Interviewer: A lysine juts from a helix beside the strands at this site on our target, a winged helix-turn-helix transcriptional regulator from Eubacteriales.

The target sequence: MKPEQTGHEPCGCSSDQLREKLPSTGEIQSVADAMRQLGDSSRLRIFWVLCHCEECVMGLSALVEMSSPAVSHHLRLLKSTGLIVSRRQGKEMYYRAADTEAARVLHHTIEQLAALSCPGEEEEA

The starting minibinder, 65 residues long: EYEEFLREVGLDEDDFIEALQEVMLLMQAGASEDAVMRVVRELAEMLNNEALVDYFRDFYRRENA

This is the structural model for those sequences.
């Protein structure tokens, strides 16, 4: 039995209002690209770590238990989407989450979905 | 050593150092020339710098001679 809720015209929720609010093709492509980067658990874990500290490839490799080449690969992808930044210190490259709204939104989303507490300053009982 | 190469091709030093880091980590892990060059081609495309392909092929072969 099919619902008789089609033709939802009287409440002001119209297709014209939706068309005006549609993100542009470029905006949707940017969102899709960001979501594609999020579709890898290892890459998300690396990003989460970088939201809390600055680390080099070797430090990240130990923290997330991945090979250094694999970590370096994920860092390249995260940097290409603007979610992280790097700086050189001596012969090492150090990475951290970018100070951008996109990185903050992603960080918040990861924490809500993972139910992972940040450092112990806010002890969850 | 690579400073002249970077000037010649107009490549940012930090971008190059990150590429070099990825290549060296692959080599230290025992990756074959074919495996390394697959990554190098991705790097060259991302950085819009095809000169990286010949540079890193020569680099790999020198380090493994």

Designer: The structures are computed, so every effect on binding is a prediction rather than a measurement.

Interviewer: On binder helix 2, Glu18 salt-bridges target Lys79, touches Met93 and hydrogen-bonds to Ser86 and Tyr95. Leu25 rests against target Val57, Ser68 and Pro69. Should I expect E18D with L25I to boost binding?

Designer: No, expect a steep decline. No reliable bound arrangement emerges, so contacts cannot explain it. The starting design remains our reference, the best so far.

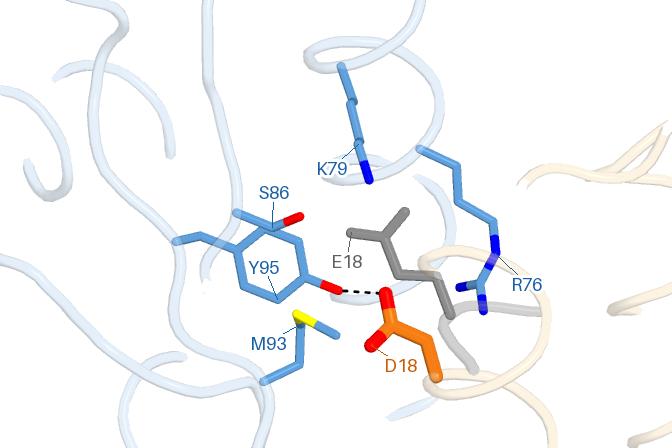
E18D, old side chain in gray and new in orange, with target Arg76, Lys79, Ser86, Met93 and Tyr95 in blue. These views use one predicted model apiece and draw its polar contacts as dashes; the text goes by what most predictions agree on, which may be fewer bonds.

Interviewer: Binder Ile17 touches target Arg88 and Met93, while Ile17's neighbor on helix 3, Leu43, meets target Arg76. Would I17F with L43I make a stronger or weaker candidate?

Designer: Stronger, by prediction, and it becomes the reference. Phe17 lies against target Arg88 and Ile43 against Arg76, though Glu18 loses its bond to target Tyr95. An aromatic ring may suit arginine's flat end, but neither mutation is isolated.

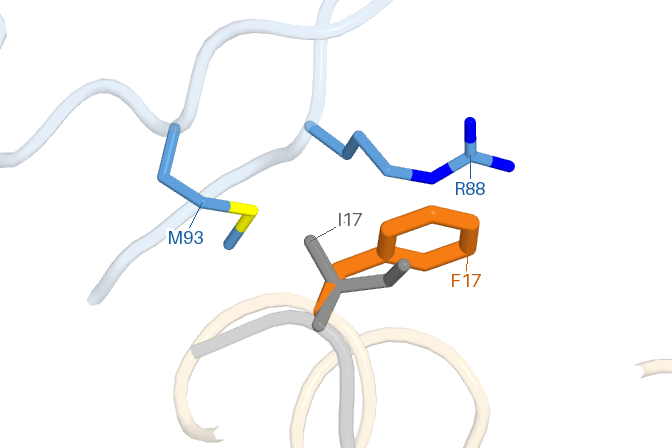
I17F beside target Arg88 and Met93.

Interviewer: Binder Glu18 still pairs with target Lys79, and Met46 on helix 3 touches target Arg76. If built, would the E18W, M46E variant beat the reference?

Designer: Probably not; it is predicted to fall far short, with no dependable placement. Tryptophan cannot keep the salt bridge and may crowd the site.

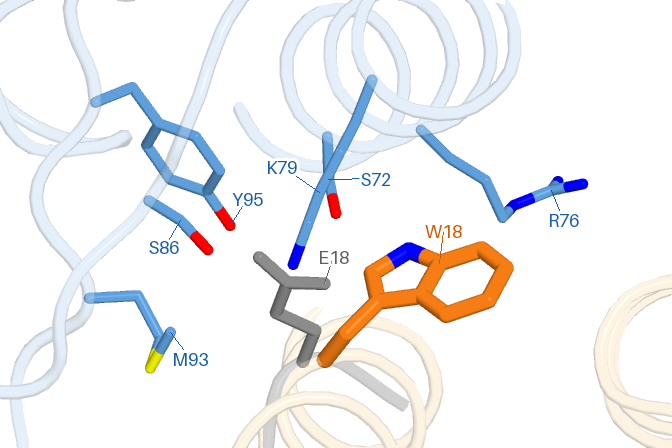
E18W overlaid on the earlier pose, near target Lys79, Ser86, Met93 and Tyr95.

Interviewer: I'm thinking about D15Y with E18M, replacing two acids that pair with target Lys79. Worth it?

Designer: Probably not; binding is predicted to fall. Tyr15 touches target Lys79 and bonds to its backbone, while Met18 meets target Leu75, Arg76, Lys79 and Tyr95. That packing apparently cannot repay the lost salt bridges.

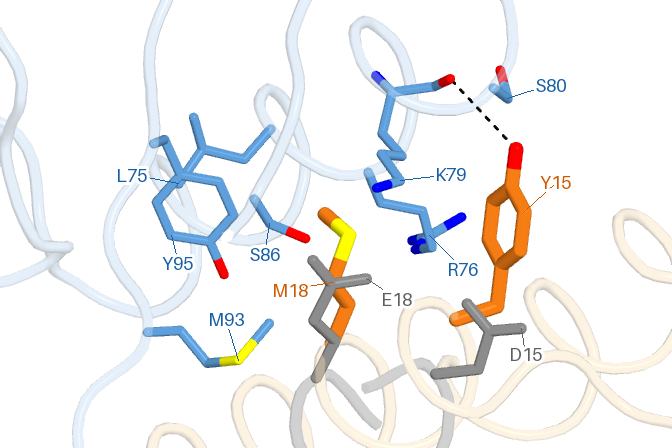
E18M and D15Y near target Leu75, Arg76, Lys79 and Tyr95.

Interviewer: Binder Asp14 grazes target Ser86, Arg88 and Met93, Asp15 and Glu18 pair with target Lys79, and Leu25 covers the target's Val57 patch. Briefly: D14N, D15W, E18D and L25I, and binding?

Designer: A large predicted improvement, and all four carry forward. Asn14 hydrogen-bonds to target Lys79 and Ser86, and Trp15 covers target Lys79 and Ser80. Asp18 keeps the salt bridge and bonds to target Ser86 and Tyr95, while Ile25 retains leucine's contacts. E18D and L25I fared badly earlier, so their effect may depend on their neighbors, or the other mutations may outweigh them.

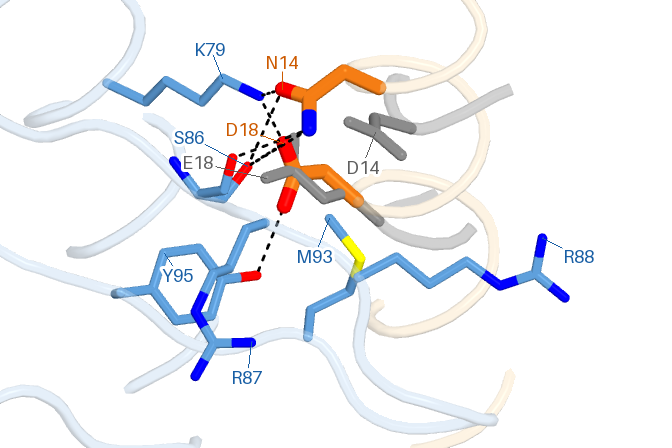
E18D and D14N near target Lys79, Ser86 and Tyr95.

Interviewer: Suppose L11M and N14D were introduced. Binder Leu11, in a loop, has no lasting target contact, while Asn14 has those hydrogen bonds. What would happen?

Designer: Binding would be expected to weaken. Met11 stays off the target and Asp14 only brushes it. Aspartate lacks asparagine's hydrogen-bond donor, which may undo the network around target Ser86.

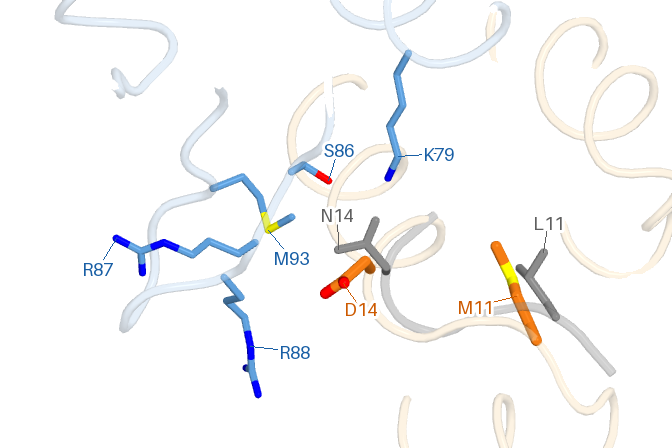
N14D and L11M, with target Lys79, Ser86 and Arg88.

Interviewer: Binder Glu13 now just skims target Arg88. Should I expect a boost from E13D with N14D, again replacing the partner of target Ser86?

Designer: No, expect a decline. Asp13 makes no stable contact, and Asp14 again loses the hydrogen bonds. The shared N14D is the likeliest cause in both variants.

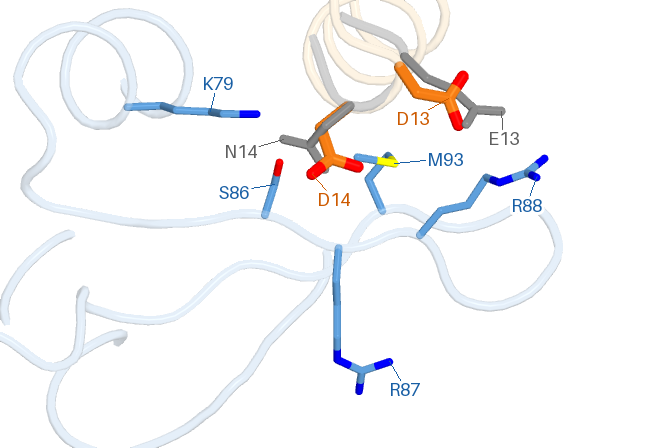
N14D and E13D, with target Lys79, Ser86 and Arg88.

Interviewer: Binder Asp18 links target Lys79, Ser86 and Tyr95, and Ile43 leans on target Arg76. Is D18Y with I43E a stronger or weaker candidate?

Designer: Much weaker, the prediction suggests, with no convincing complex. As with tryptophan, a bulky ring at position 18 may be a poor substitute for an acid, though I43E could contribute.

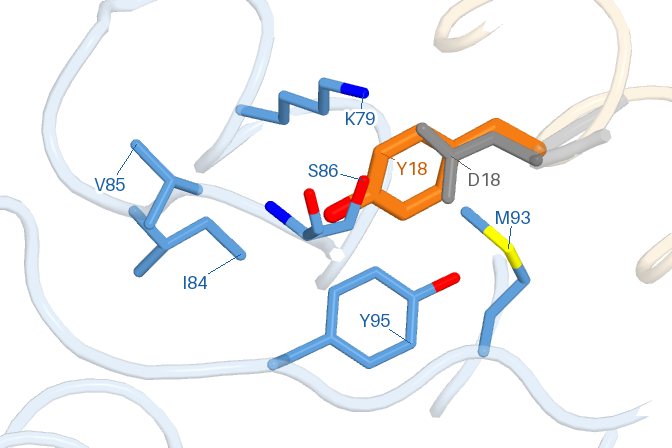
D18Y overlaid on the earlier pose, near target Lys79, Ser86 and Tyr95.

Interviewer: E13Q and N14H alter the light touch on target Arg88 and the bonds to target Lys79 and Ser86. Would that variant beat the reference?

Designer: Probably not; predicted binding falls far short, and its placement is uncertain. Histidine may not reproduce asparagine's bonding geometry.

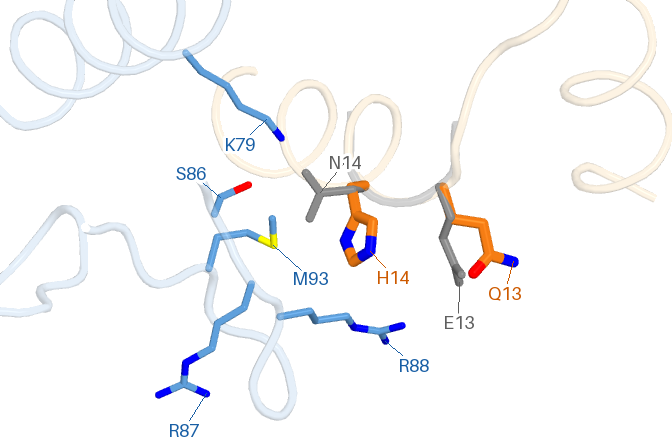
N14H and E13Q overlaid on the earlier pose, with target Lys79, Ser86 and Arg88.

Interviewer: Binder Ala29 scarcely reaches target Pro69, and Ile43 sits against target Arg76. Is A29M with I43V worth it?

Designer: Probably not; binding is predicted to fall sharply. Met29 gains packing against Pro69, but Val43 hardly reaches Arg76. The shorter side chain may remove useful support, or methionine may fit awkwardly.

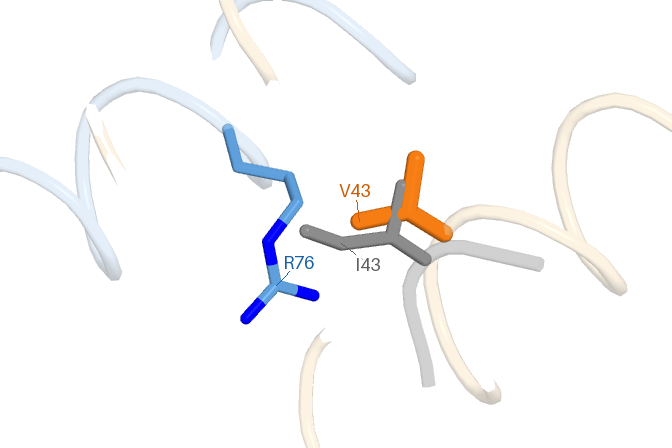
I43V beside target Arg76.

Interviewer: Tyr2, on binder helix 1, grazes target Arg88, and Glu42, on helix 3, salt-bridges target Arg76. Briefly: Y2D with E42I, and binding?

Designer: Badly impaired, by prediction, with no trustworthy pose. Losing an acid beside Arg76 is a plausible cause, although Y2D might also disturb the binder's fold.

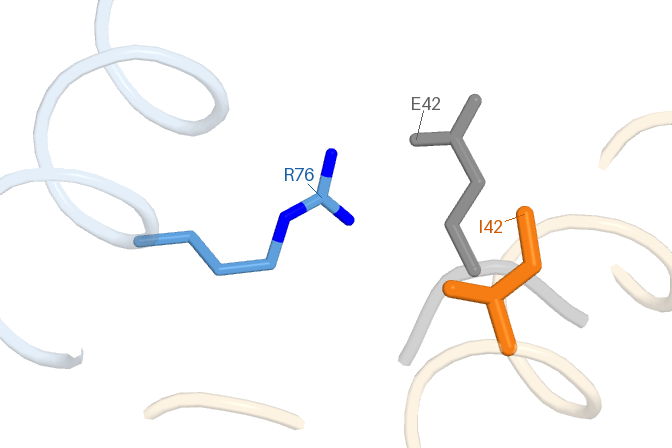
E42I beside target Arg76.

Interviewer: Binder Trp15 covers target Lys79 and Ser80, and Ile25 covers target Val57, Ser68 and Pro69. Suppose W15E and I25H were introduced?

Designer: Expect binding to weaken greatly. His25 keeps the same partners, but Glu15 only brushes Lys79, and binder Asn14 loses its bonds to the side chains of target Lys79 and Ser86. Tryptophan may steady that network, and polar histidine may suit the largely nonpolar patch less well.

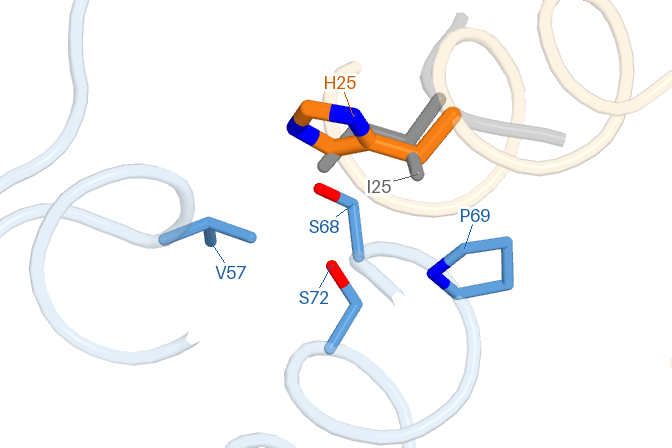
I25H beside target Val57, Ser68, Pro69 and Ser72.

Interviewer: Binder Tyr2 skims target Arg88, Phe17 contacts target Arg88 and Met93, and Glu22 and Glu42 pair with target Arg76. Should I expect Y2V, F17W, E22R and E42S to boost binding?

Designer: No, expect a large decline, with no credible docking. Removing both acids and setting a positive charge near Arg76 probably hurts, but four mutations blur the cause.

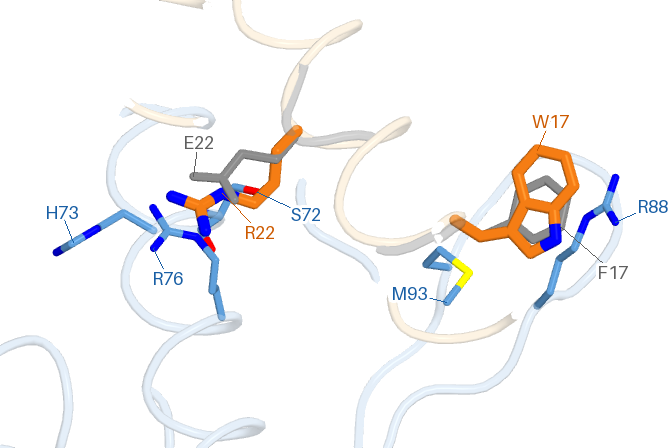
F17W and E22R overlaid on the earlier pose, with target Ser72, Arg76, Arg88 and Met93.

Interviewer: Binder Met24 on helix 2 and Glu45 on helix 3 make no sustained target contact. Is M24Q with E45A stronger or weaker?

Designer: Stronger, it seems from the prediction, and it becomes the reference. Neither new residue engages the target steadily, so the contacts don't explain the gain.

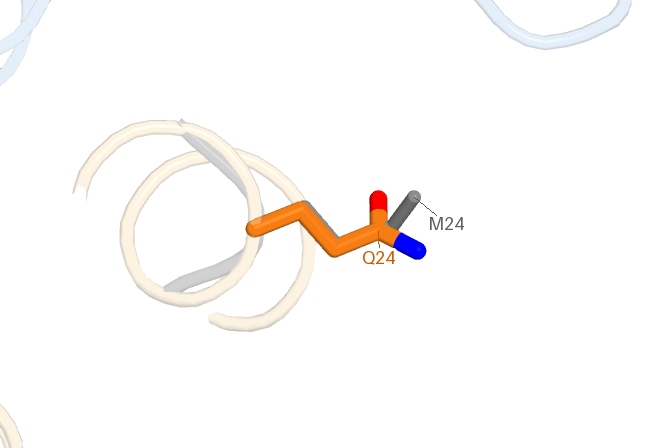
M24Q, with no target residue close enough to draw.

Interviewer: Binder Asn14, Trp15 and Asp18 surround target Lys79, while Phe17 meets target Arg88 and Met93. Would N14D, W15E, F17V and D18E together beat the reference?

Designer: Probably not; the variant is predicted to fall far short. Asp14 pairs with target Arg88, Glu15 disengages, Val17 keeps its partners, and Glu18 retains the salt bridge. Losing the tryptophan packing and the bonds to target Ser86 likely outweighs the new pairing.

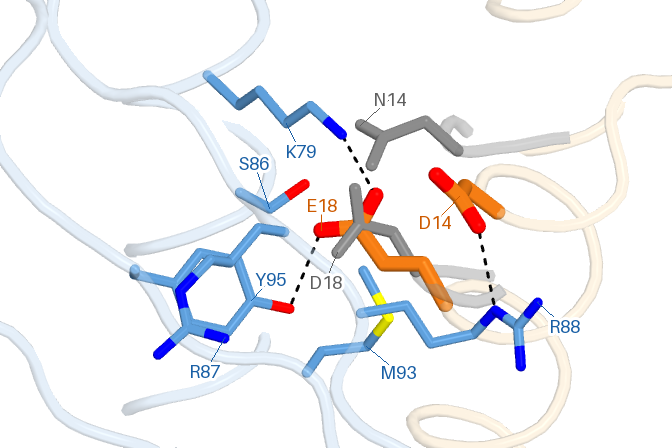
D18E and N14D near target Lys79, Ser86, Arg88 and Tyr95.

Interviewer: Binder Trp15 covers target Lys79 and Ser80, Gln21 bonds to target Met93 and Tyr95, Glu22 meets target Ser72 and Arg76, and Ala29 grazes target Pro69. What would W15Y, Q21W, E22D and A29Y do?

Designer: Binding would be expected to weaken greatly, and no clear bound arrangement appears. Larger rings at 21 and 29 may crowd the interface while the glutamine's hydrogen bonds are lost.

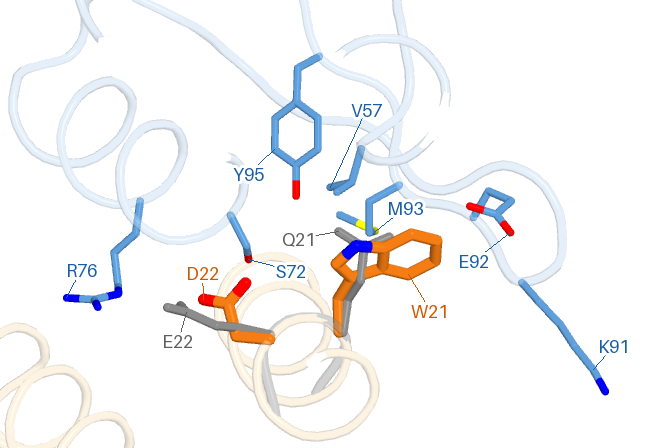
Q21W and E22D overlaid on the earlier pose, with target Ser72, Arg76, Met93 and Tyr95.

Interviewer: Which design is best overall?

Designer: The one carrying D14N, D15W, I17F, E18D, M24Q, L25I, L43I and E45A. It is predicted to bind far better than the start, with a confidently modeled interface.

Its sequence: EYEEFLREVGLDENWFFDALQEVQILMQAGASEDAVMRVVREIAAMLNNEALVDYFRDFYRRENA

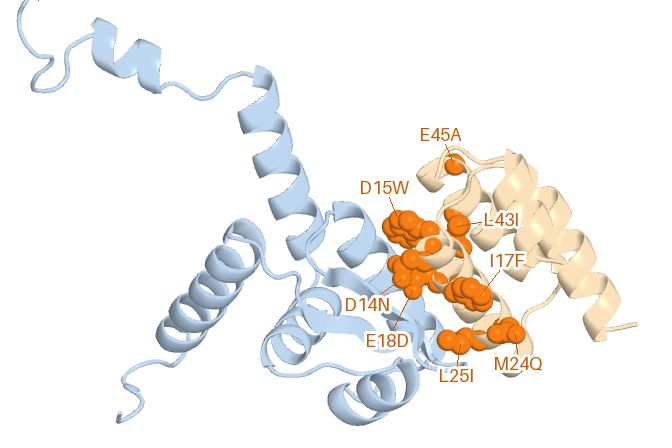
The final complex, target in pale blue and binder in pale orange, with side chains that differ from the start as orange spheres.

Interviewer: What does this target want from a binder?

Designer: The predictions favor a helix that surrounds target Lys79 with an amide at binder position 14, tryptophan at 15 and a short acid at 18, with 14 and 18 also bonding to target Ser86. They favor phenylalanine at 17 against target Arg88 and Met93, glutamine at 21 for target Tyr95 and the Met93 backbone, and a branched nonpolar residue at 25 for target Val57 and Pro69. Around target Arg76, they favor glutamates at binder positions 22 and 42, with nonpolar packing from 43 and 46.

They argue against aspartate or histidine at 14, glutamate at 15, large neutral residues at 18, and stripping acids or packing from around target Arg76. Because every variant combines mutations, each single-position preference remains an inference.